# Editing a minibinder against a DUF3887 domain-containing protein

Target, a DUF3887 domain-containing protein from Deinococcus: MKKTLLSLTALTLLSPALAQALPASWNASALSTSTYVVLDAKVIGNTALVSQDQMNSILAAIKRDSAGAIKRKYPNAKIANDVATPNAILVQPTLTAPSALVPWAKMSLRYDLTLPDGSVALVDNFSVMEVYRHSWNAMNYVGDRMIGRMP

Starting binder: SVKQELLDILEEGKSKGMTFEEFVKFLAKKASGKNGRELLEKFVDMAKKALGPAGKAYLRNYKKAFRRLSLEPNPKAVRLFEEAAKDYLQ

In silico complex, binder last:
């Protein structure tokens, strides 16, 4: 099956969108009560578009918004701060900066989730224009869309 | 609506494959028209809502680009953009 929105970056499914079989714990019952540690976000791509102070603000916002999206999807989940927390799901956000500042330029947000029994990746590509067209509360729009794809 | 007018402007820029500099000039030209103040207020609102805190960096780059246009015959657009972004960028 081919997905028009994800033609190459991915990820096509199976050779591609899934690096391996999904972990047994990738189900609503397990995920809804799990403990999550959201790691400091990484930025890749053309970072010349932002200053270091702006970068720090963006990374903090991504971390906060990701944790919020998880709690909205799974109200009984726990958010912890210590990466050594036993049995925690580690969430690594990675933002790929856009190649240009035009409102239609694509950027992407990737979550790499490390579960006790395996790994899962969520990726979303978006533009400022796309978010604005669809959003009433844009700060949370992308995070909620991505986390909403969890079981 | 002014939001729809902005979206139409964005779609034209996208369909023509405008570079950043071309789009800033295009936006400035549109802002010199009848609803320019409100149009640029919506543009600022778009960046704020779509990007949150990152919208400040985004808009500072647009502010810089608009200021480069002050060397051209479009000082109204520069003034209107700076007024629209003033409270948010502080």
């Amino acid at each position: 099956m081919k997905k028009t929105l994800l033609s190459l970056t991915a990820l096509t499914l199976l050779s591609p969108a899934l690096a391996q079989a999904l972990p047994a714990s990738w189900n609503a019952s397990a995920l809804s009560t799990s403990t999550y540690v959201v790691l400091d976000a990484k930025v890749i791509g053309n970072t010349a578009l932002v200053s270091q102070d702006q970068m720090n603000s963006i990374l903090a916002a991504i971390k906060r918004d990701s944790a919020g999206a998880i709690k909205r999807k799974y109200p009984n989940a726990k958010i912890a701060n210590d990466v050594a927390t036993p049995n925690a799901i580690l969430v690594q956000p990675t933002l790929t900066a856009p190649s240009a500042l035009v409102p239609w330029a694509k950027m992407s947000l990737r979550y790499d989730l490390t579960l006790p029994d395996g790994s899962v990746a969520l990726v979303d590509n978006f533009s400022v224009m796309e978010v604005y067209r669809h959003s009433w509360n844009a700060m949370n729009y992308v995070g909620d869309r991505m986390i909403g794809r969890m079981p | 609506s002014v939001k729809q007018e902005l979206l139409d402007i964005l779609e034209e820029g996208k369909s023509k494959g405008m570079t950043f500099e071309e789009f800033v000039k295009f936006l400035a030209k549109k802002a010199s028209g009848k609803n320019g103040r409100e149009l640029l207020e919506k543009f600022v609102d778009m960046a704020k809502k779509a990007l949150g805190p990152a919208g400040k960096a985004y808009l500072r780059n647009y502010k810089k680009a608009f200021r480069r246009l002050s060397l051209e015959p479009n000082p109204k657009a520069v003034r209107l953009f700076e007024e629209a972004a003033k409270d948010y960028l502080q």

All structures and binding effects described here are computed predictions, and none has been measured.

## Around target W104 and Y132

Round 1 changes K to T at position 3 and K to R at position 14, where the binder's lysines rest against target Y132 and W104, respectively. Is this variant predicted to bind worse than its parent, the starting design?

No, they are comparable, and the parent stays. T3 hardly reaches Y132, while R14 keeps W104 and gains target M129 as binder E11 loses it. The gains and losses may cancel.

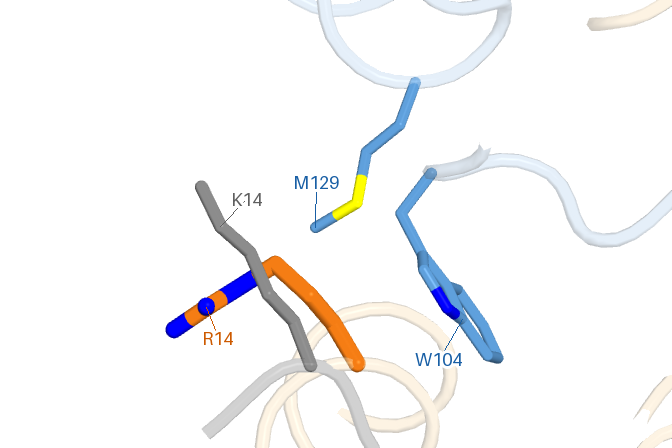
K to R at position 14, with the old side chain gray, the new one orange, and target W104 and M129 blue. Each close-up shows one of several predicted models, with close polar atoms joined by dashes; only those that persist from model to model count as bonds in the text.

Round 2 tries K to M at position 14, beside target W104, and K to F at position 49, where lysine grazes target A138 and M139. What is the predicted effect on affinity?

None is discernible, so neither edit is kept. M14 holds W104 and adds target M129, but F49 only skims target N137, A138 and M139, perhaps burying too little to matter.

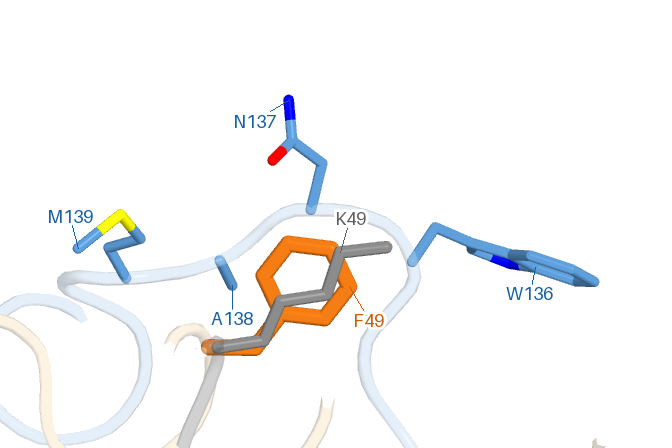
K to F at position 49, with target W136, N137, A138 and M139.

Round 3 changes L to F at position 7 and R to Q at position 60. Binder L7 lies against target Y132 and R133, and R60 just brushes target Q54. In what direction, if any, would predicted binding move?

Upward, and this variant becomes the parent. F7 keeps both contacts and adds target M129, while Q60 remains marginal. Target Y132 loses binder L6 but gains K49 and a hydrogen bond from D45. The larger ring plausibly fills this patch better, though the two edits are not tested apart.

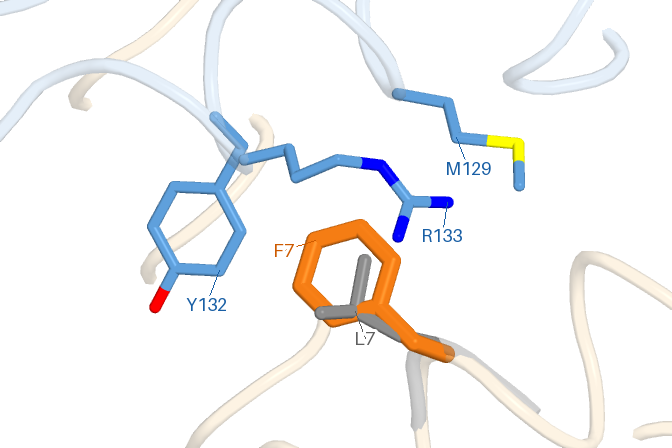
L to F at position 7, with target M129, Y132 and R133.

## The target's L101 loop and Q54 helix

Round 4 changes M to Q at position 46 and Y to P at position 58. Binder M46 sits among target P103, V128 and Y132; Y58 touches target L101 and V128 and hydrogen-bonds to the L101 backbone. How would you describe the predicted impact on binding?

Strongly negative, most likely, and the parent stands. The variant has no reliable placement on the target. Proline removes the hydrogen-bonding ring and may distort helix 4, while glutamine brings polarity to a greasy patch; either could be responsible.

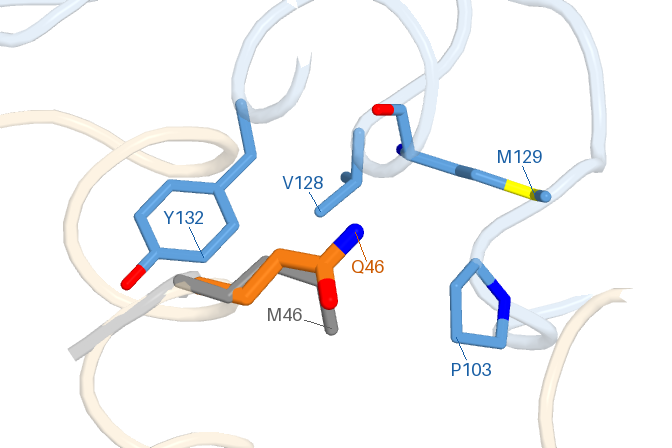
M to Q at position 46, overlaid on the parent's pose, with target P103, V128, M129 and Y132.

Round 5 pairs L to N at position 6, now scarcely touching target Y132, with A to S at position 57, which meets target V50 and Q54. Is this variant expected to bind worse than the parent?

Yes, far worse, and it is dropped. Its bound arrangement is too uncertain for contacts to explain the loss. Both edits add polarity, and L6 may help hold the binder's own helices together.

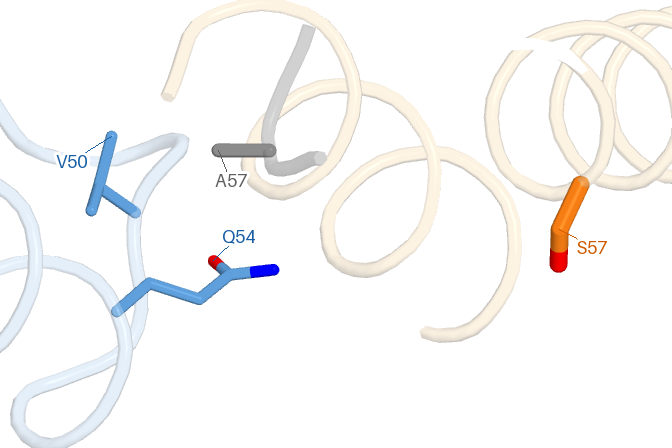
A to S at position 57, overlaid on the parent's pose, with target V50 and Q54.

Round 6 changes K to F at position 14, against target W104, and Y to R at position 62, where tyrosine leans on target L101 and hydrogen-bonds to its backbone. What happens to predicted affinity?

It falls sharply, and the parent remains. No dependable complex emerges. Since position 14 has accepted arginine and methionine, losing Y62 is a reasonable suspect, but a poor fit for F14 cannot be excluded.

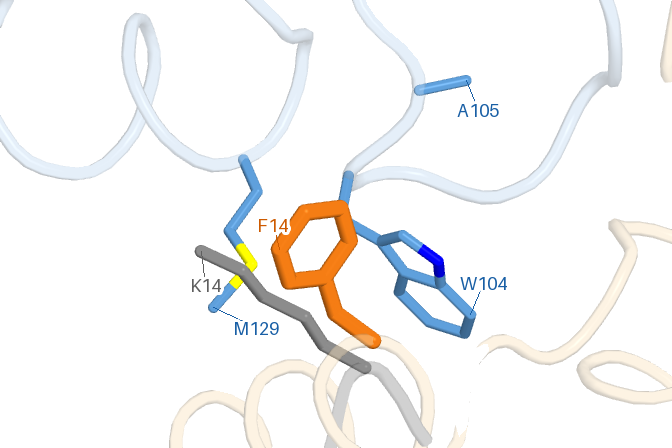
K to F at position 14, overlaid on the parent's pose, with target W104, A105 and M129.

Round 7 edits binder helix 4 twice: A to E at position 54, facing target I58, and A to V at position 57, facing target V50 and Q54. Which way, if any, would modelled binding move?

Downward, so both alanines stay. The new residues touch the same partners, leaving the loss unexplained by contacts alone. Space may be tight, or a charge beside I58 may be costly.

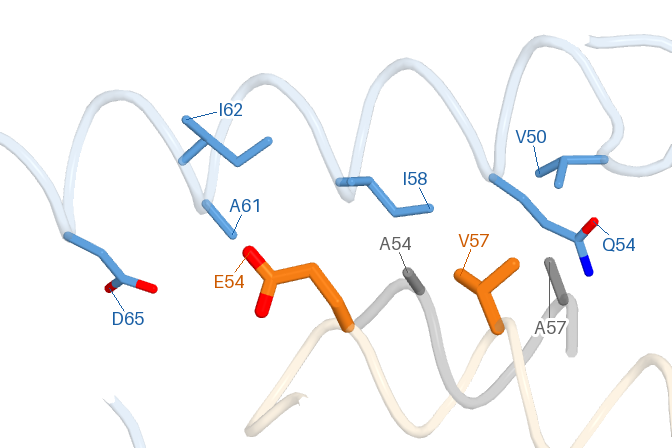
A to E at position 54 and A to V at position 57, with target V50, Q54, I58, A61, I62 and D65.

## The target loops bearing W104 and A138

Round 8 changes G to A at position 13, which barely reaches target W104, and K to M at position 49, which rests on target Y132. What impact on binding would you predict?

Positive, most likely, and both edits pass into the new parent. A13 now packs against W104, and M49 spans target Y132, S135 and A138. Binder A57 gains target I58 and N61 hydrogen-bonds to target Q54, while binder D45 and P53 lose target Y132 and A61, respectively. Alanine may steady helix 1, and uncharged methionine may settle better against the loop; neither can be credited alone.

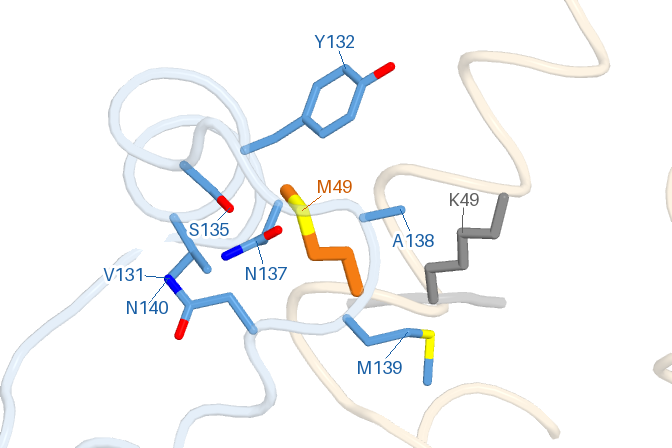
K to M at position 49, with target residues including Y132, S135 and A138.

Round 9 tries K to E at position 14, next to target W104, and M to K at position 49, next to target Y132, S135 and A138. Is predicted binding worse than the parent's?

Yes, worse, and the edits are discarded. E14 still touches W104, but K49 keeps only Y132. Binder D45 regains its hydrogen bond, and the recent gains at A57 and N61 disappear. This fits a useful role for M49, although E14 may share the blame.

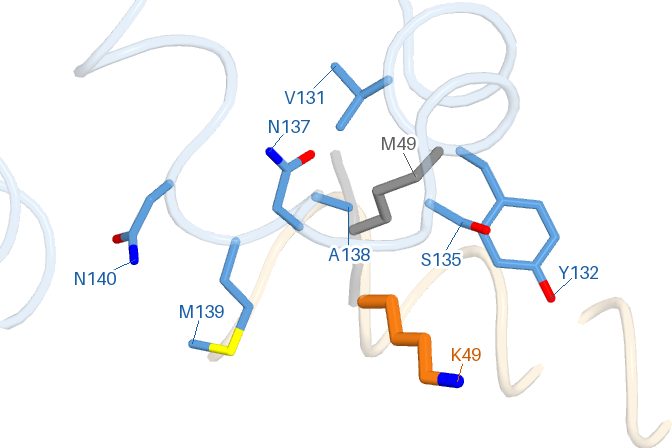
M to K at position 49, with target residues including Y132, S135 and A138.

Round 10 changes F to E at position 20 and N to Q at position 61. Both original binder residues contact target L101, and N61 also hydrogen-bonds to target Q54. How does computed affinity respond?

It decreases, leaving the parent in place. Q61 preserves both interactions and adds target V50, whereas E20 only grazes target L101 and V102. Losing the ring's hydrophobic cover over L101 seems the likelier cause.

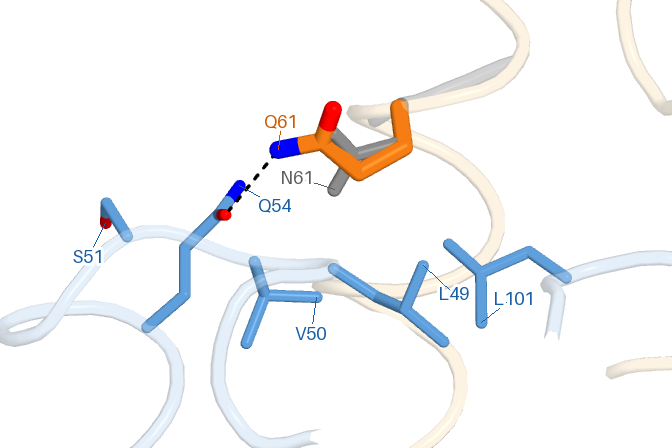
N to Q at position 61, with target L49, V50, S51, Q54 and L101.

## Around target M107, D65 and P103

Round 11 changes L to M at position 51, which nestles against target M107 and V128, and P to K at position 53, which lightly touches target D65. In what direction, if any, would predicted binding shift?

Steeply downward, and neither edit survives. M51 retains V128 but loses M107, and K53 lands near the positive charge of target R64. Poorer packing and repulsion may both contribute.

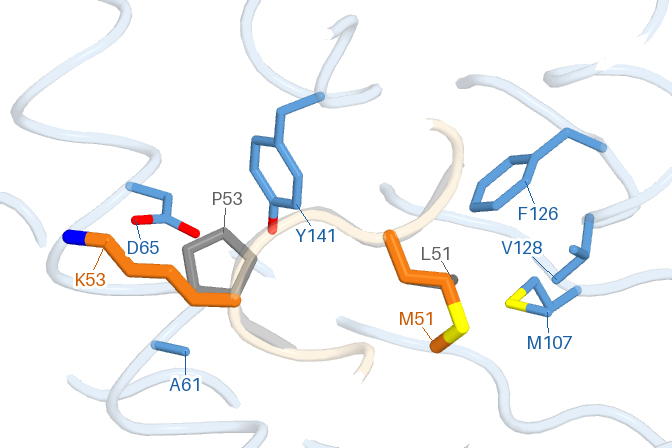
L to M at position 51 and P to K at position 53, with target A61, D65, M107, F126, V128 and Y141.

Round 12 combines P to K at position 53, near target D65, with F to Y at position 23, whose ring meets target P103 and W104. How would you describe the expected impact on binding?

Negative, most likely, so the parent is retained. Y23 adds target V102, and K53 forms a backbone hydrogen bond with D65 but presses against target R64. Like charges or a partly buried hydroxyl may outweigh the added contacts.

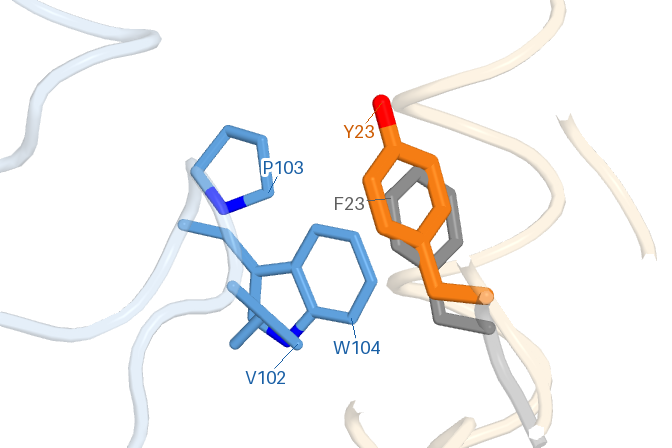
F to Y at position 23, with target V102, P103 and W104.

## Across the target face, from R133 to D65

Round 13 changes K to L at position 3, on target Y132, and F to E at position 7, on target M129, Y132 and R133. Is the variant predicted to bind worse than the parent?

Yes, worse, and it is set aside. L3 keeps Y132, while E7 trades the ring's packing for a salt bridge with R133. Covering this patch appears to be worth more than another charge pair.

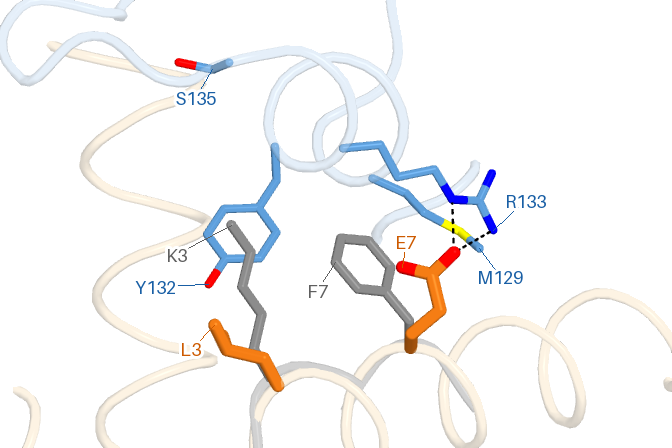
F to E at position 7 and K to L at position 3, with target M129, Y132, R133 and S135.

Round 14 tries K to P at position 3, beside target Y132, and F to S at position 23, beside target P103 and W104. What is the effect on modelled affinity?

It decreases, and the parent holds. P3 shifts to target W136, and S23 makes only glancing contact with target V102 and W104. Binder E11 and M18 also lose target M129 and W104, respectively. Serine is probably too small to support the loop, though proline may contribute.

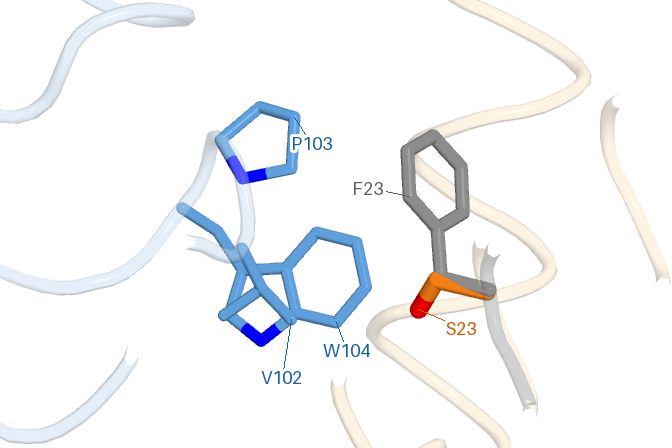
F to S at position 23, with target V102, P103 and W104.

Round 15 changes K to E at position 14, against target W104, and L to E at position 51, against target M107 and V128. Where, if anywhere, would predicted binding go?

Downward, and the edits are not kept. E14 maintains its contact, but E51 loses both hydrophobic partners and approaches the negative charge of target D65. Binder N61 also loses its hydrogen bond. An acid seems poorly suited to the leucine's site.

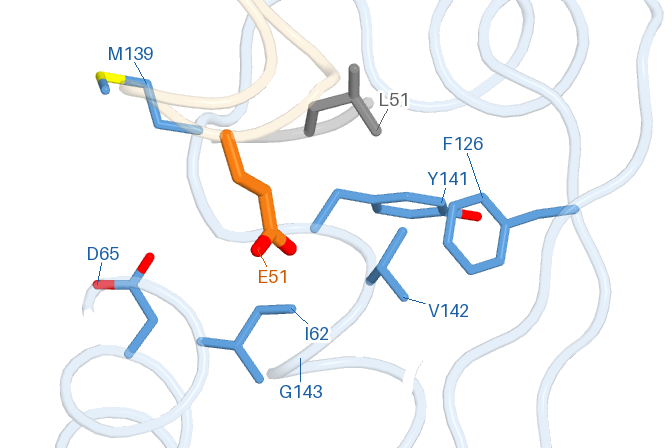
L to E at position 51, with target residues including I62, D65, F126 and Y141.

Round 16 changes E to D at position 11 and K to E at position 14. Binder E11 touches target M129 and forms a salt bridge with target R133, while K14 lies on target W104. What impact on binding would you expect?

Negative, most likely, so the parent is unchanged. E14 keeps W104 and D11 keeps the salt bridge, but the M129 contact goes, as do hydrogen bonds from binder Q60 and N61 to target Q54. Aspartate may be too short, yet every variant carrying E14 falls behind, so the cause is unresolved.

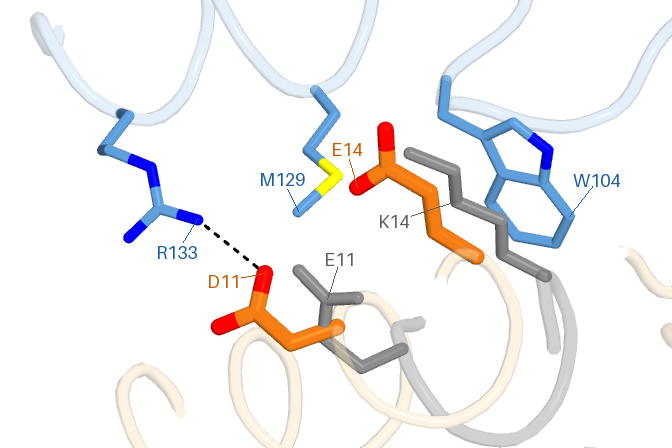
E to D at position 11 and K to E at position 14, with target W104, M129 and R133.

## The whole interface

The best design comes from round 8 and is predicted to bind far better than the start. It carries L to F at position 7, G to A at position 13, K to M at position 49 and R to Q at position 60.

Final binder: SVKQELFDILEEAKSKGMTFEEFVKFLAKKASGKNGRELLEKFVDMAKMALGPAGKAYLQNYKKAFRRLSLEPNPKAVRLFEEAAKDYLQ

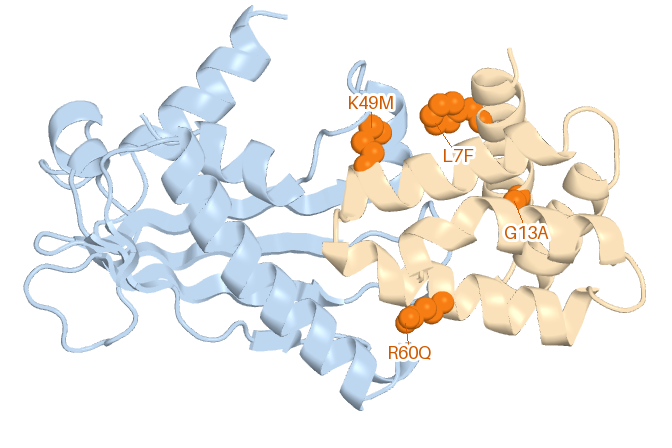
The final complex, with the target pale blue, the binder pale orange, and side chains that differ from the start as orange spheres.

The predictions favor broad hydrophobic coverage. Binder F7, M46 and M49 surround target Y132, while L51 fits against target M107 and V128. Along the target loop from L101 to W104, they favor phenylalanines at binder positions 20 and 23, alanine at 13, and tyrosines at 58 and 62 that hydrogen-bond to the backbone. Small alanines at 54 and 57 suit target I58. Polar contacts complete the interface, with binder E11 pairing with target R133, and Q60 and N61 with target Q54. Position 14 appears to accept lysine, arginine or methionine.

The predictions disfavor acids at binder positions 7, 14, 20, 51 and 54, lysine at 53, proline at 58, and polar replacements for hydrophobic residues such as L6, F23 and M46. Because every round changes two residues, each of these preferences remains an inference.